Student: What are the two sequences?

Tutor: The target is the exodeoxyribonuclease 7 small subunit from Dethiosulfovibrio, or a domain of it: MRFSEKMTLLEEIVHKLETEKLPLEDSLELFERGISLVSEAKGFLSEAEQRISMVTDKGQEPVILEGVTEDGGR

The starting nanobody, numbered sequentially along its chain, is: QVQLQESGGGLVQAGDSLRLSCTTSGSTYSILIYGWFRQAPGEEREFGASILTSGRTDYADSVKGRFTISRDNAKNTVYLQMNSLKAEDTAVYYCAASVNPDLREPEDVRYWGQGTQVTVSS

Predicted starting complex, target first:
Amino acid sequence: MRFSEKMTLLEEIVHKLETEKLPLEDSLELFERGISLVSEAKGFLSEAEQRISMVTDKGQEPVILEGVTEDGGR
Amino acid sequence: QVQLQESGGGLVQAGDSLRLSCTTSGSTYSILIYGWFRQAPGEEREFGASILTSGRTDYADSVKGRFTISRDNAKNTVYLQMNSLKAEDTAVYYCAASVNPDLREPEDVRYWGQGTQVTVSS
């Protein structure tokens, strides 16, 4: 499953949990599916980050991930 | 564990409109997308339209602008409004559902209905 497909799937699961009245057992099963998808997505991102670091090490340049900032009093 | 039952098919004239209904039952909590496929005689089942449970829709180019898919969750029913029907729309129409958010190919379908015949005469 492609990463974008995992994200779409997760979005639909969240929407369904927020908007539908589901029996408790069904809600838990759907939630557990969502948690599993989050774990898979985190694993994919970790692998992608590692591959980016390998490319950058060959170029010997620092990499700063977009959207991450140090608390410098801004 | 999910059953899909189509209704509303029939014989109509070119230019007419027809609305198909698909009643869903069973353990539908895992379904994330519903749709309609169709199969003309001698052809493979082809994608027509889909709707995510969040309401986002997708259409095959051949029906875009003429067909509208919708869902009424309170009635457990998915609809296909077919306007400006043409003879080439003649087919068996199948309600379809999946637990994944993609429903473009027959292989994506987890649950099929039995089909309803739509015949458009000119």
């Amino acid at each position: 499953m492609r990463f974008s497909e995992k994200m779409t799937l997760l979005e639909e699961i969240v929407h369904k949990l927020e908007t539908e009245k589901l029996p408790l057992e069904d809600s838990l099963e759907l939630f557990e599916r969502g948690i599993s998808l989050v774990s898979e997505a985190k694993g994919f991102l970790s692998e992608a980050e590692q591959r980016i670091s390998m490319v950058t090490d060959k170029g010997q340049e620092p990499v700063i991930l977009e959207g991450v900032t140090e608390d410098g009093g801004r | 564990q999910v059953q899909l039952q189509e209704s509303g098919g029939g014989l109509v004239q070119a230019g007419d409109s027809l609305r198909l209904s698909c009643t869903t039952s069973g353990s539908t909590y895992s379904i994330l997308i519903y749709g309609w496929f169709r199969q003309a005689p001698g052809e493979e089942r082809e994608f027509g339209a889909s709707i995510l449970t969040s309401g986002r829709t997708d259409y095959a180019d051949s029906v875009k602008g003429r067909f509208t898919i919708s869902r009424d969750n309170a009635k457990n029913t998915v609809y296909l409004q077919m306007n400006s029907l043409k003879a080439e729309d003649t087919a068996v129409y199948y309600c379809a559902a999946s637990v994944n958010p993609d429903l473009r190919e027959p292989e994506d379908v987890r649950y099929w209905g039995q089909g309803t015949q739509v015949t458009v005469s000119s």

Student: And the site?

Tutor: It is mostly helical, covering target Glu5 to Arg33, with Glu20 and Leu22 in a loop. The starting design has no reliable pose there. Every structure and binding change here is a computed prediction, unconfirmed by measurement. Mutations are always in the nanobody, and the residues they touch are the target's.

Student: What does N100L do in CDR3, with no contacts yet established for Asn100?

Tutor: Computed binding stays about level, so the start remains the running best. Leu100 only grazes target Met1.

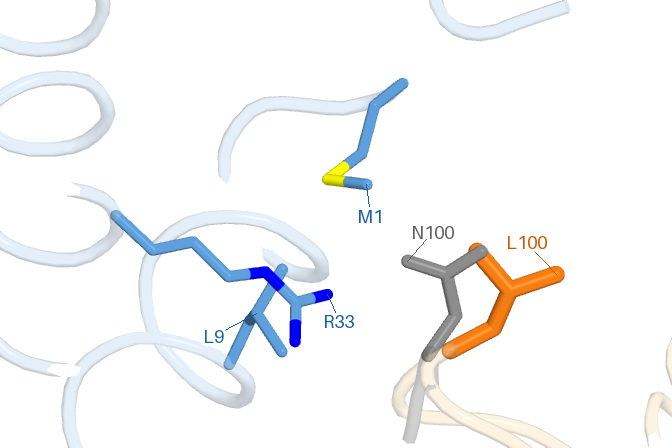
N100L near target Met1, Leu9 and Arg33, with the old side chain gray, the new one orange and target residues blue. Throughout, dashed lines are the polar contacts of just the one model drawn; some don't hold up in repeat predictions, and the text doesn't count them.

Student: Ser54 in CDR2 has no known partner either. What about S54T?

Tutor: The calculation disfavors it. The pose remains uncertain, so contacts cannot say why.

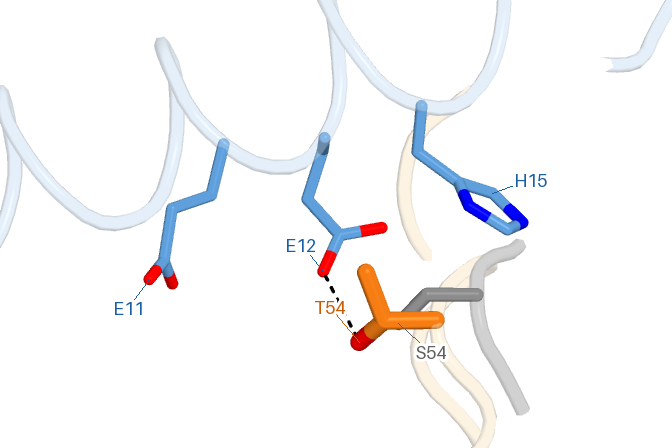
S54T near target Glu11, Glu12 and His15.

Student: And T53I, at the equally unplaced Thr53?

Tutor: The modelled interface improves, making this the running best. A pose emerges with Ile53 against target Glu12 and Lys16. Both charged residues have hydrocarbon stems, which isoleucine probably covers better than threonine.

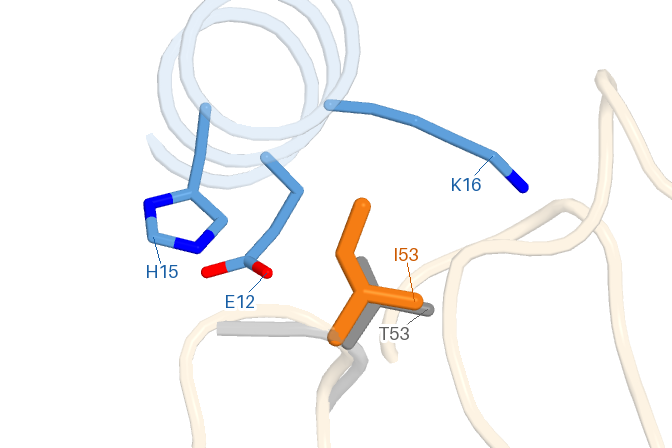
T53I with target Glu12, His15 and Lys16.

Student: Ser30 in CDR1 just brushes target Lys16 and Arg33. How does S30A fare?

Tutor: Computed binding goes down sharply, and the pose becomes unreliable. Such faint contacts do not explain so large a loss.

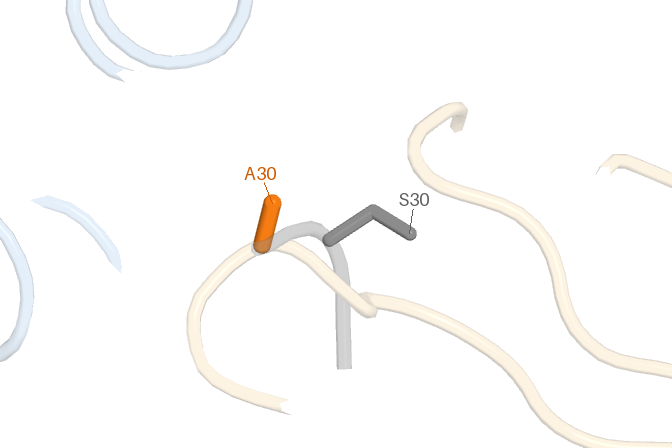
S30A, with no target residue near enough to draw.

Student: What about Y29S? Tyr29 lies against target Leu22, Asp26 and Glu29, hydrogen-bonding to Glu29 and, through its backbone, to Lys16.

Tutor: Predicted affinity hardly moves, and the mutation is not kept. Ser29 retains the backbone bond and both touches and hydrogen-bonds to Asp26, perhaps offsetting the lost ring.

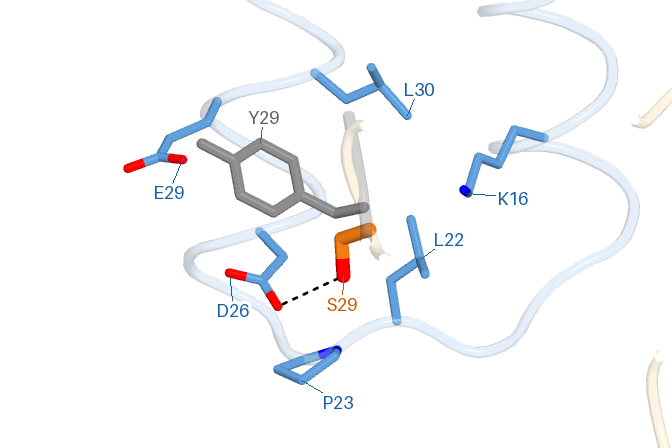
Y29S with target Lys16, Leu22, Asp26 and Glu29.

Student: Val99 in CDR3 makes a backbone hydrogen bond to target Arg33. What does V99T change?

Tutor: Little in the calculation, so valine stays. Threonine has a similar shape and makes the same backbone bond.

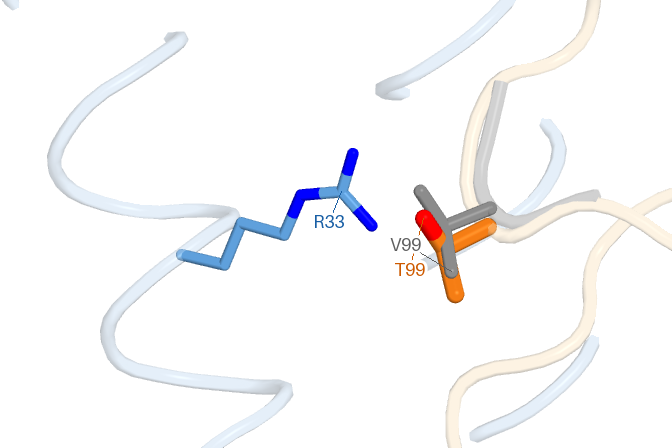
V99T beside target Arg33.

Student: Ser54 now hydrogen-bonds to target Glu12 through both backbone and side chain, and rests on His15. What happens with S54G?

Tutor: The modelled interface deteriorates greatly, leaving no dependable pose. Glycine lacks the hydroxyl that engages the acid, and may also loosen the loop.

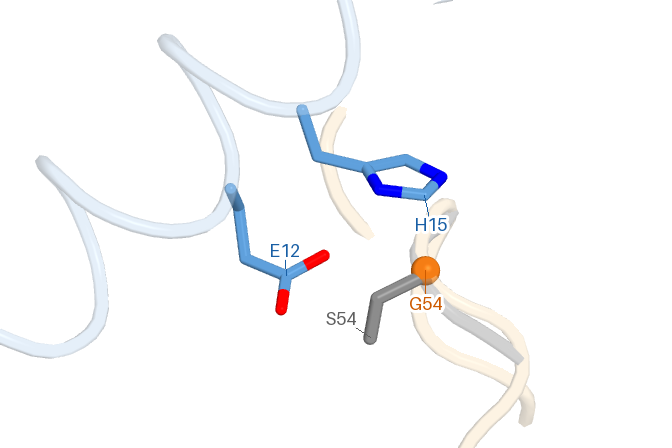
S54G laid onto the earlier pose, with target Glu12 and His15.

Student: Asn100 now hydrogen-bonds to target Arg33. How about N100Q?

Tutor: The calculation is indifferent, and asparagine stays. Gln100 merely skims Met1, Leu9 and Arg33, suggesting that the hydrogen bond is worth little.

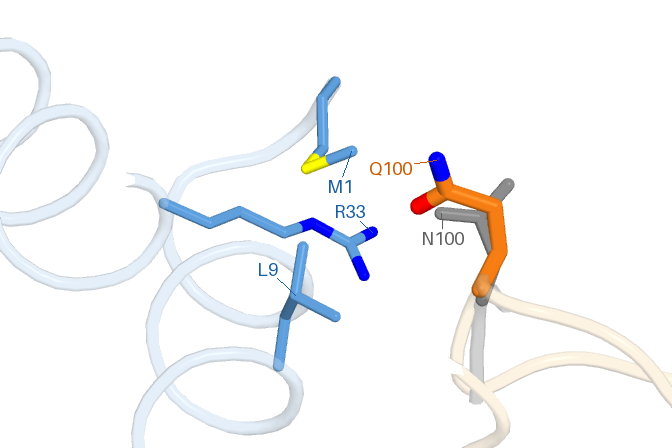
N100Q with target Met1, Leu9 and Arg33.

Student: Ile31 in CDR1 bonds to target Lys16 through its backbone. What does I31D do?

Tutor: It is expected to reduce affinity severely, and no trustworthy pose remains. Aspartate could offer the same backbone bond, so the likely trouble is a charge replacing a hydrophobic side chain that supports the loop.

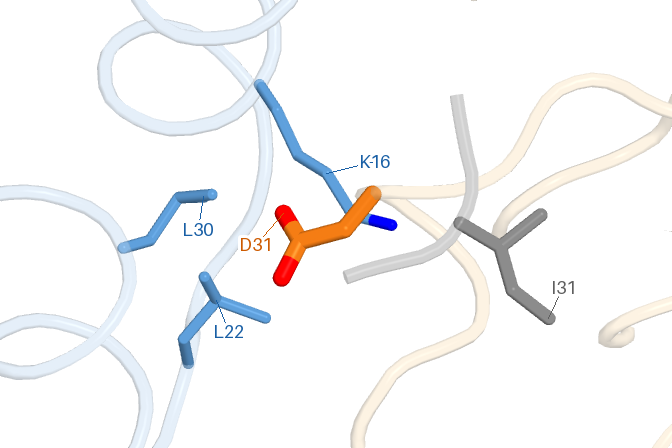
I31D laid onto the earlier pose, with target Lys16, Leu22 and Leu30.

Student: And R56N in CDR2, where Arg56 scarcely reaches target Glu11?

Tutor: Computed binding is much the same, so it is not adopted. Asn56 has no lasting contact, and binder Tyr29 leaves target Leu22. Position 56 seems peripheral.

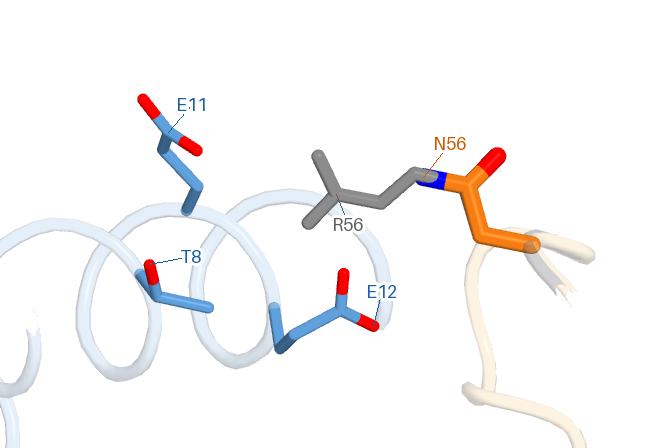
R56N with target Thr8, Glu11 and Glu12.

Student: What does N100L do with Ile53 present and Asn100 bonded to target Arg33?

Tutor: Here it is predicted to strengthen binding, and joins T53I in the running best. Leu100 only grazes Met1 and Leu9, but binder Pro101 settles on target Glu5, while binder Leu32 leaves target Leu9. The gain may come from a shift of CDR3 that helps only once CDR2 is seated.

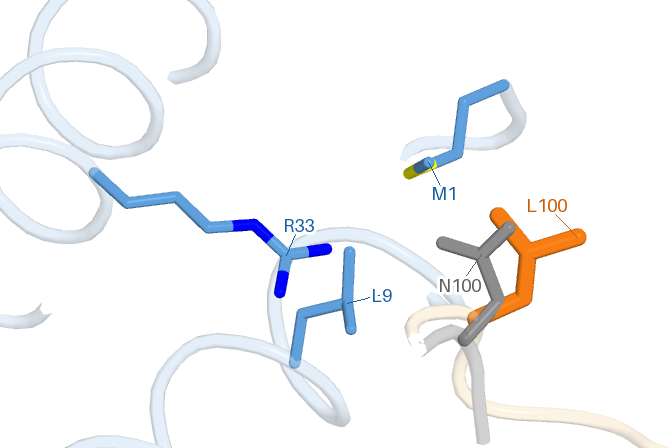
N100L with target Met1, Leu9 and Arg33.

Student: Leu52 in CDR2 leans on target Glu12. How does L52N fare?

Tutor: It is strongly disfavored by the calculation, and the pose is no longer secure. A small polar amide probably covers the glutamate's stem poorly.

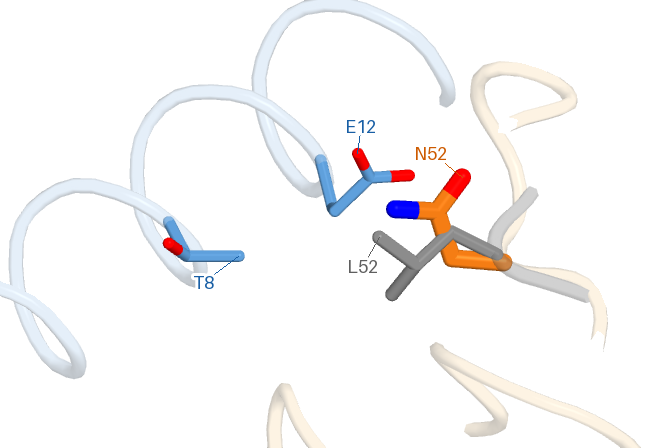
L52N laid onto the earlier pose, with target Thr8 and Glu12.

Student: What about L32A in CDR1, where Leu32 presses against target Glu12 and Ile13?

Tutor: Computed binding goes down steeply, with no convincing pose left. Alanine is presumably too short to fill that space against the helix.

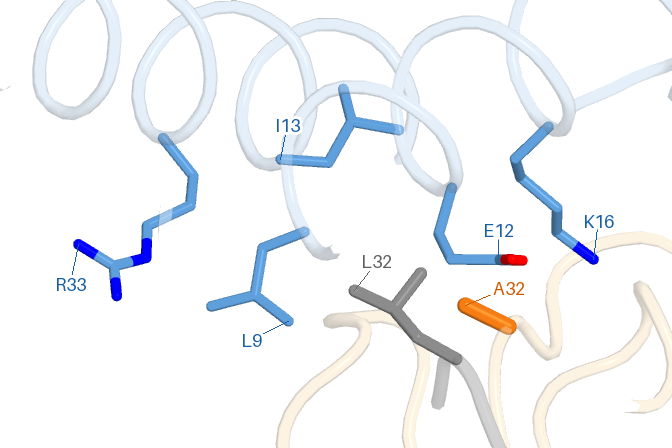
L32A with target Leu9, Glu12, Ile13 and Lys16.

Student: And L52Y, replacing the leucine on target Glu12?

Tutor: The modelled interface improves greatly, and Tyr52 enters the running best. It too lies on Glu12, and its broad ring may give more cover than leucine or asparagine. Binder Asn73 gains contact with target Glu20. Binder Arg56 loses a salt bridge it had by then formed with target Glu11, but binder Asp102 no longer sits near target Glu5, possibly easing repulsion.

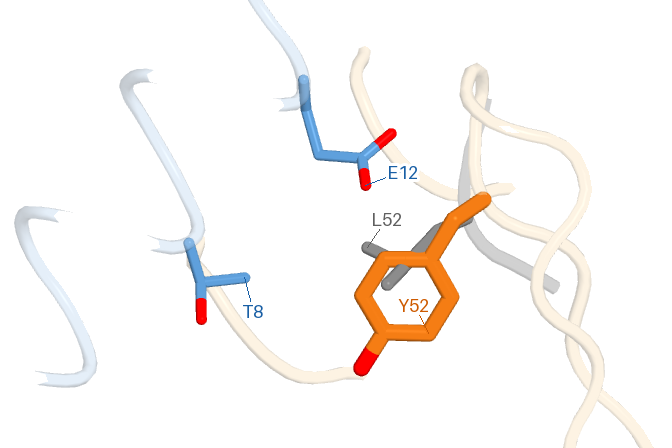
L52Y with target Thr8 and Glu12.

Student: In this design Tyr29 rests on target Leu22, Asp26 and Glu29. What does Y29S do here?

Tutor: It is predicted to weaken binding. Ser29 touches Asp26 and bonds to Lys16 through its backbone, while binder Ile53 loses contact with target His15. The earlier serine's hydrogen bond to Asp26 is absent, which may leave the lost ring uncompensated.

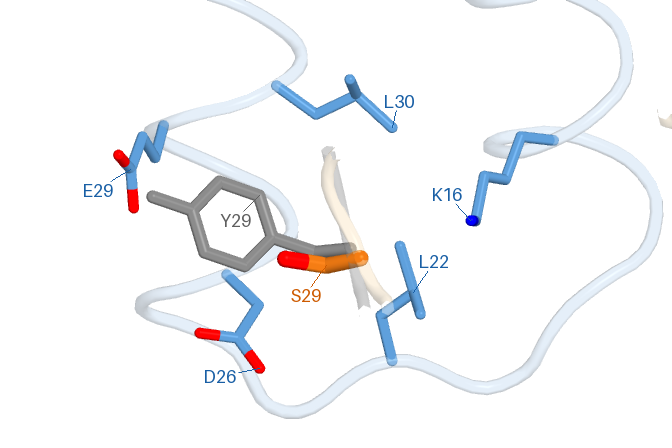
Y29S with target Lys16, Leu22, Asp26 and Glu29.

Student: How about S54T, with Ser54 hydrogen-bonded to target Glu12 and touching His15?

Tutor: Expected affinity falls a long way. Thr54 preserves those contacts and adds packing on Glu12, so the contacts do not explain it. Perhaps the extra methyl strains a close fit, since threonine is disfavored in both backgrounds.

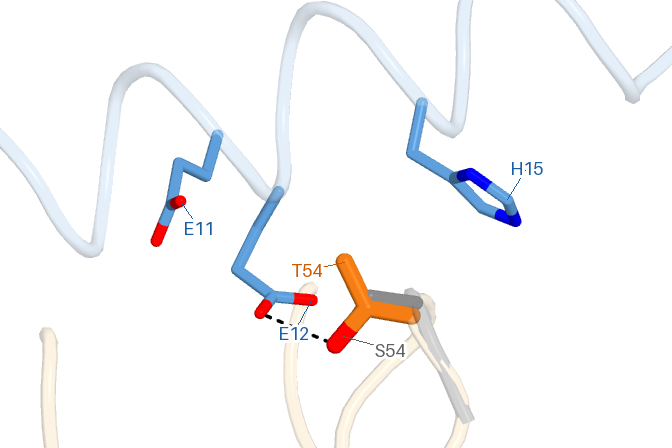
S54T with target Glu11, Glu12 and His15.

Student: Ser27 in CDR1 lightly touches target Asp26. What comes of S27R?

Tutor: There is no real change in computed binding, and serine stays. Arg27 lies against Asp26 and forms salt bridges with it and Glu29, but exposed ion pairs may barely repay the cost of shedding water.

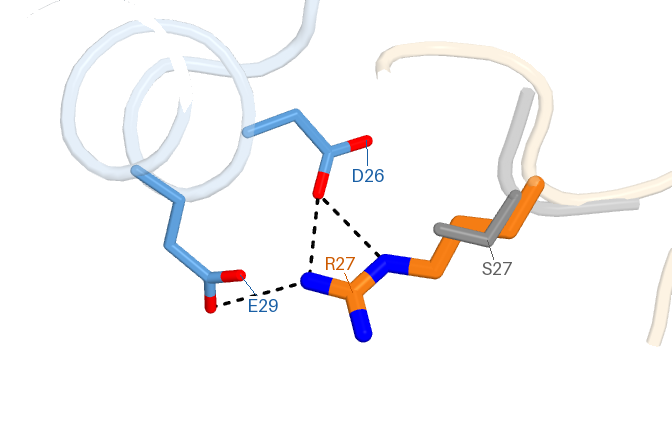
S27R with target Asp26 and Glu29.

Student: What about V99T on this design, where Val99 still bonds to target Arg33 through its backbone?

Tutor: Again the prediction is about even, and valine remains. The backbone bond survives, though binder Ser54 loses its contact with target His15.

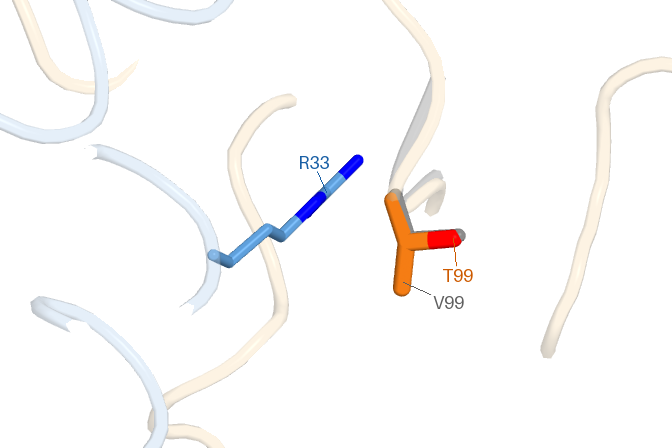
V99T beside target Arg33.

Student: And S30A, with Ser30 now only brushing target Arg33?

Tutor: The calculation finds little difference, and it is not carried forward. Ala30 brushes Arg33 too. The earlier large loss may reflect a more fragile pose, though contacts cannot confirm that.

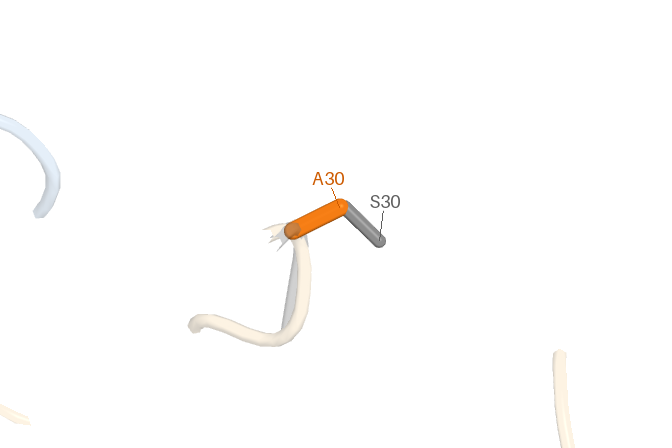
S30A, with no target residue close enough to show.

Student: Which design is best overall?

Tutor: The one carrying L52Y, T53I and N100L. Its predicted binding is far better than the start's, with a moderately confident interface: QVQLQESGGGLVQAGDSLRLSCTTSGSTYSILIYGWFRQAPGEEREFGASIYISGRTDYADSVKGRFTISRDNAKNTVYLQMNSLKAEDTAVYYCAASVLPDLREPEDVRYWGQGTQVTVSS

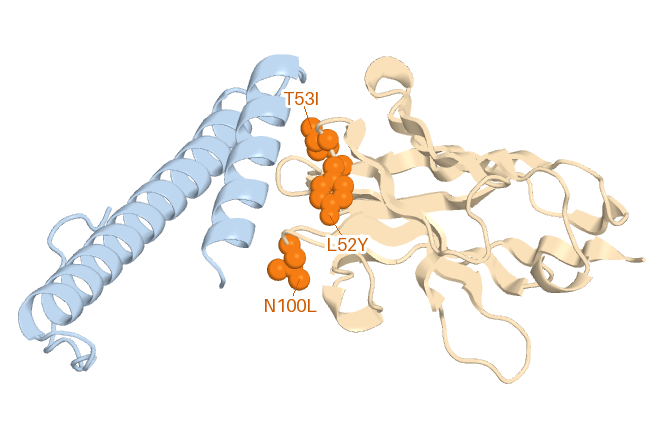
The final complex, with the target pale blue, the binder pale orange and the changed side chains as orange spheres.

Student: So what does this target want from a binder?

Tutor: The predictions favor covering the helix around target Glu12, Ile13, His15 and Lys16. On the binder, that means an aromatic ring at 52, hydrophobic isoleucine at 53, leucine's bulk at 32, and serine at 54 to hydrogen-bond with Glu12. Binder Tyr29 covers target Leu22, Asp26 and Glu29, while leucine at 100 seems to help indirectly, with binder Pro101 on target Glu5, Thr8 and Leu9.

Backbone bonds run from binder Thr28 and Ile31 to target Lys16, and from binder Val99 to target Arg33. Framework Arg71 and Asn73 meet target Glu20, though neither is mutated here.

The calculations argue against aspartate at binder position 31, alanine at 32, asparagine at 52, and glycine or threonine at 54. Serine at 29 and alanine at 30 are neutral at best, and added salt bridges from 27 bring no predicted gain.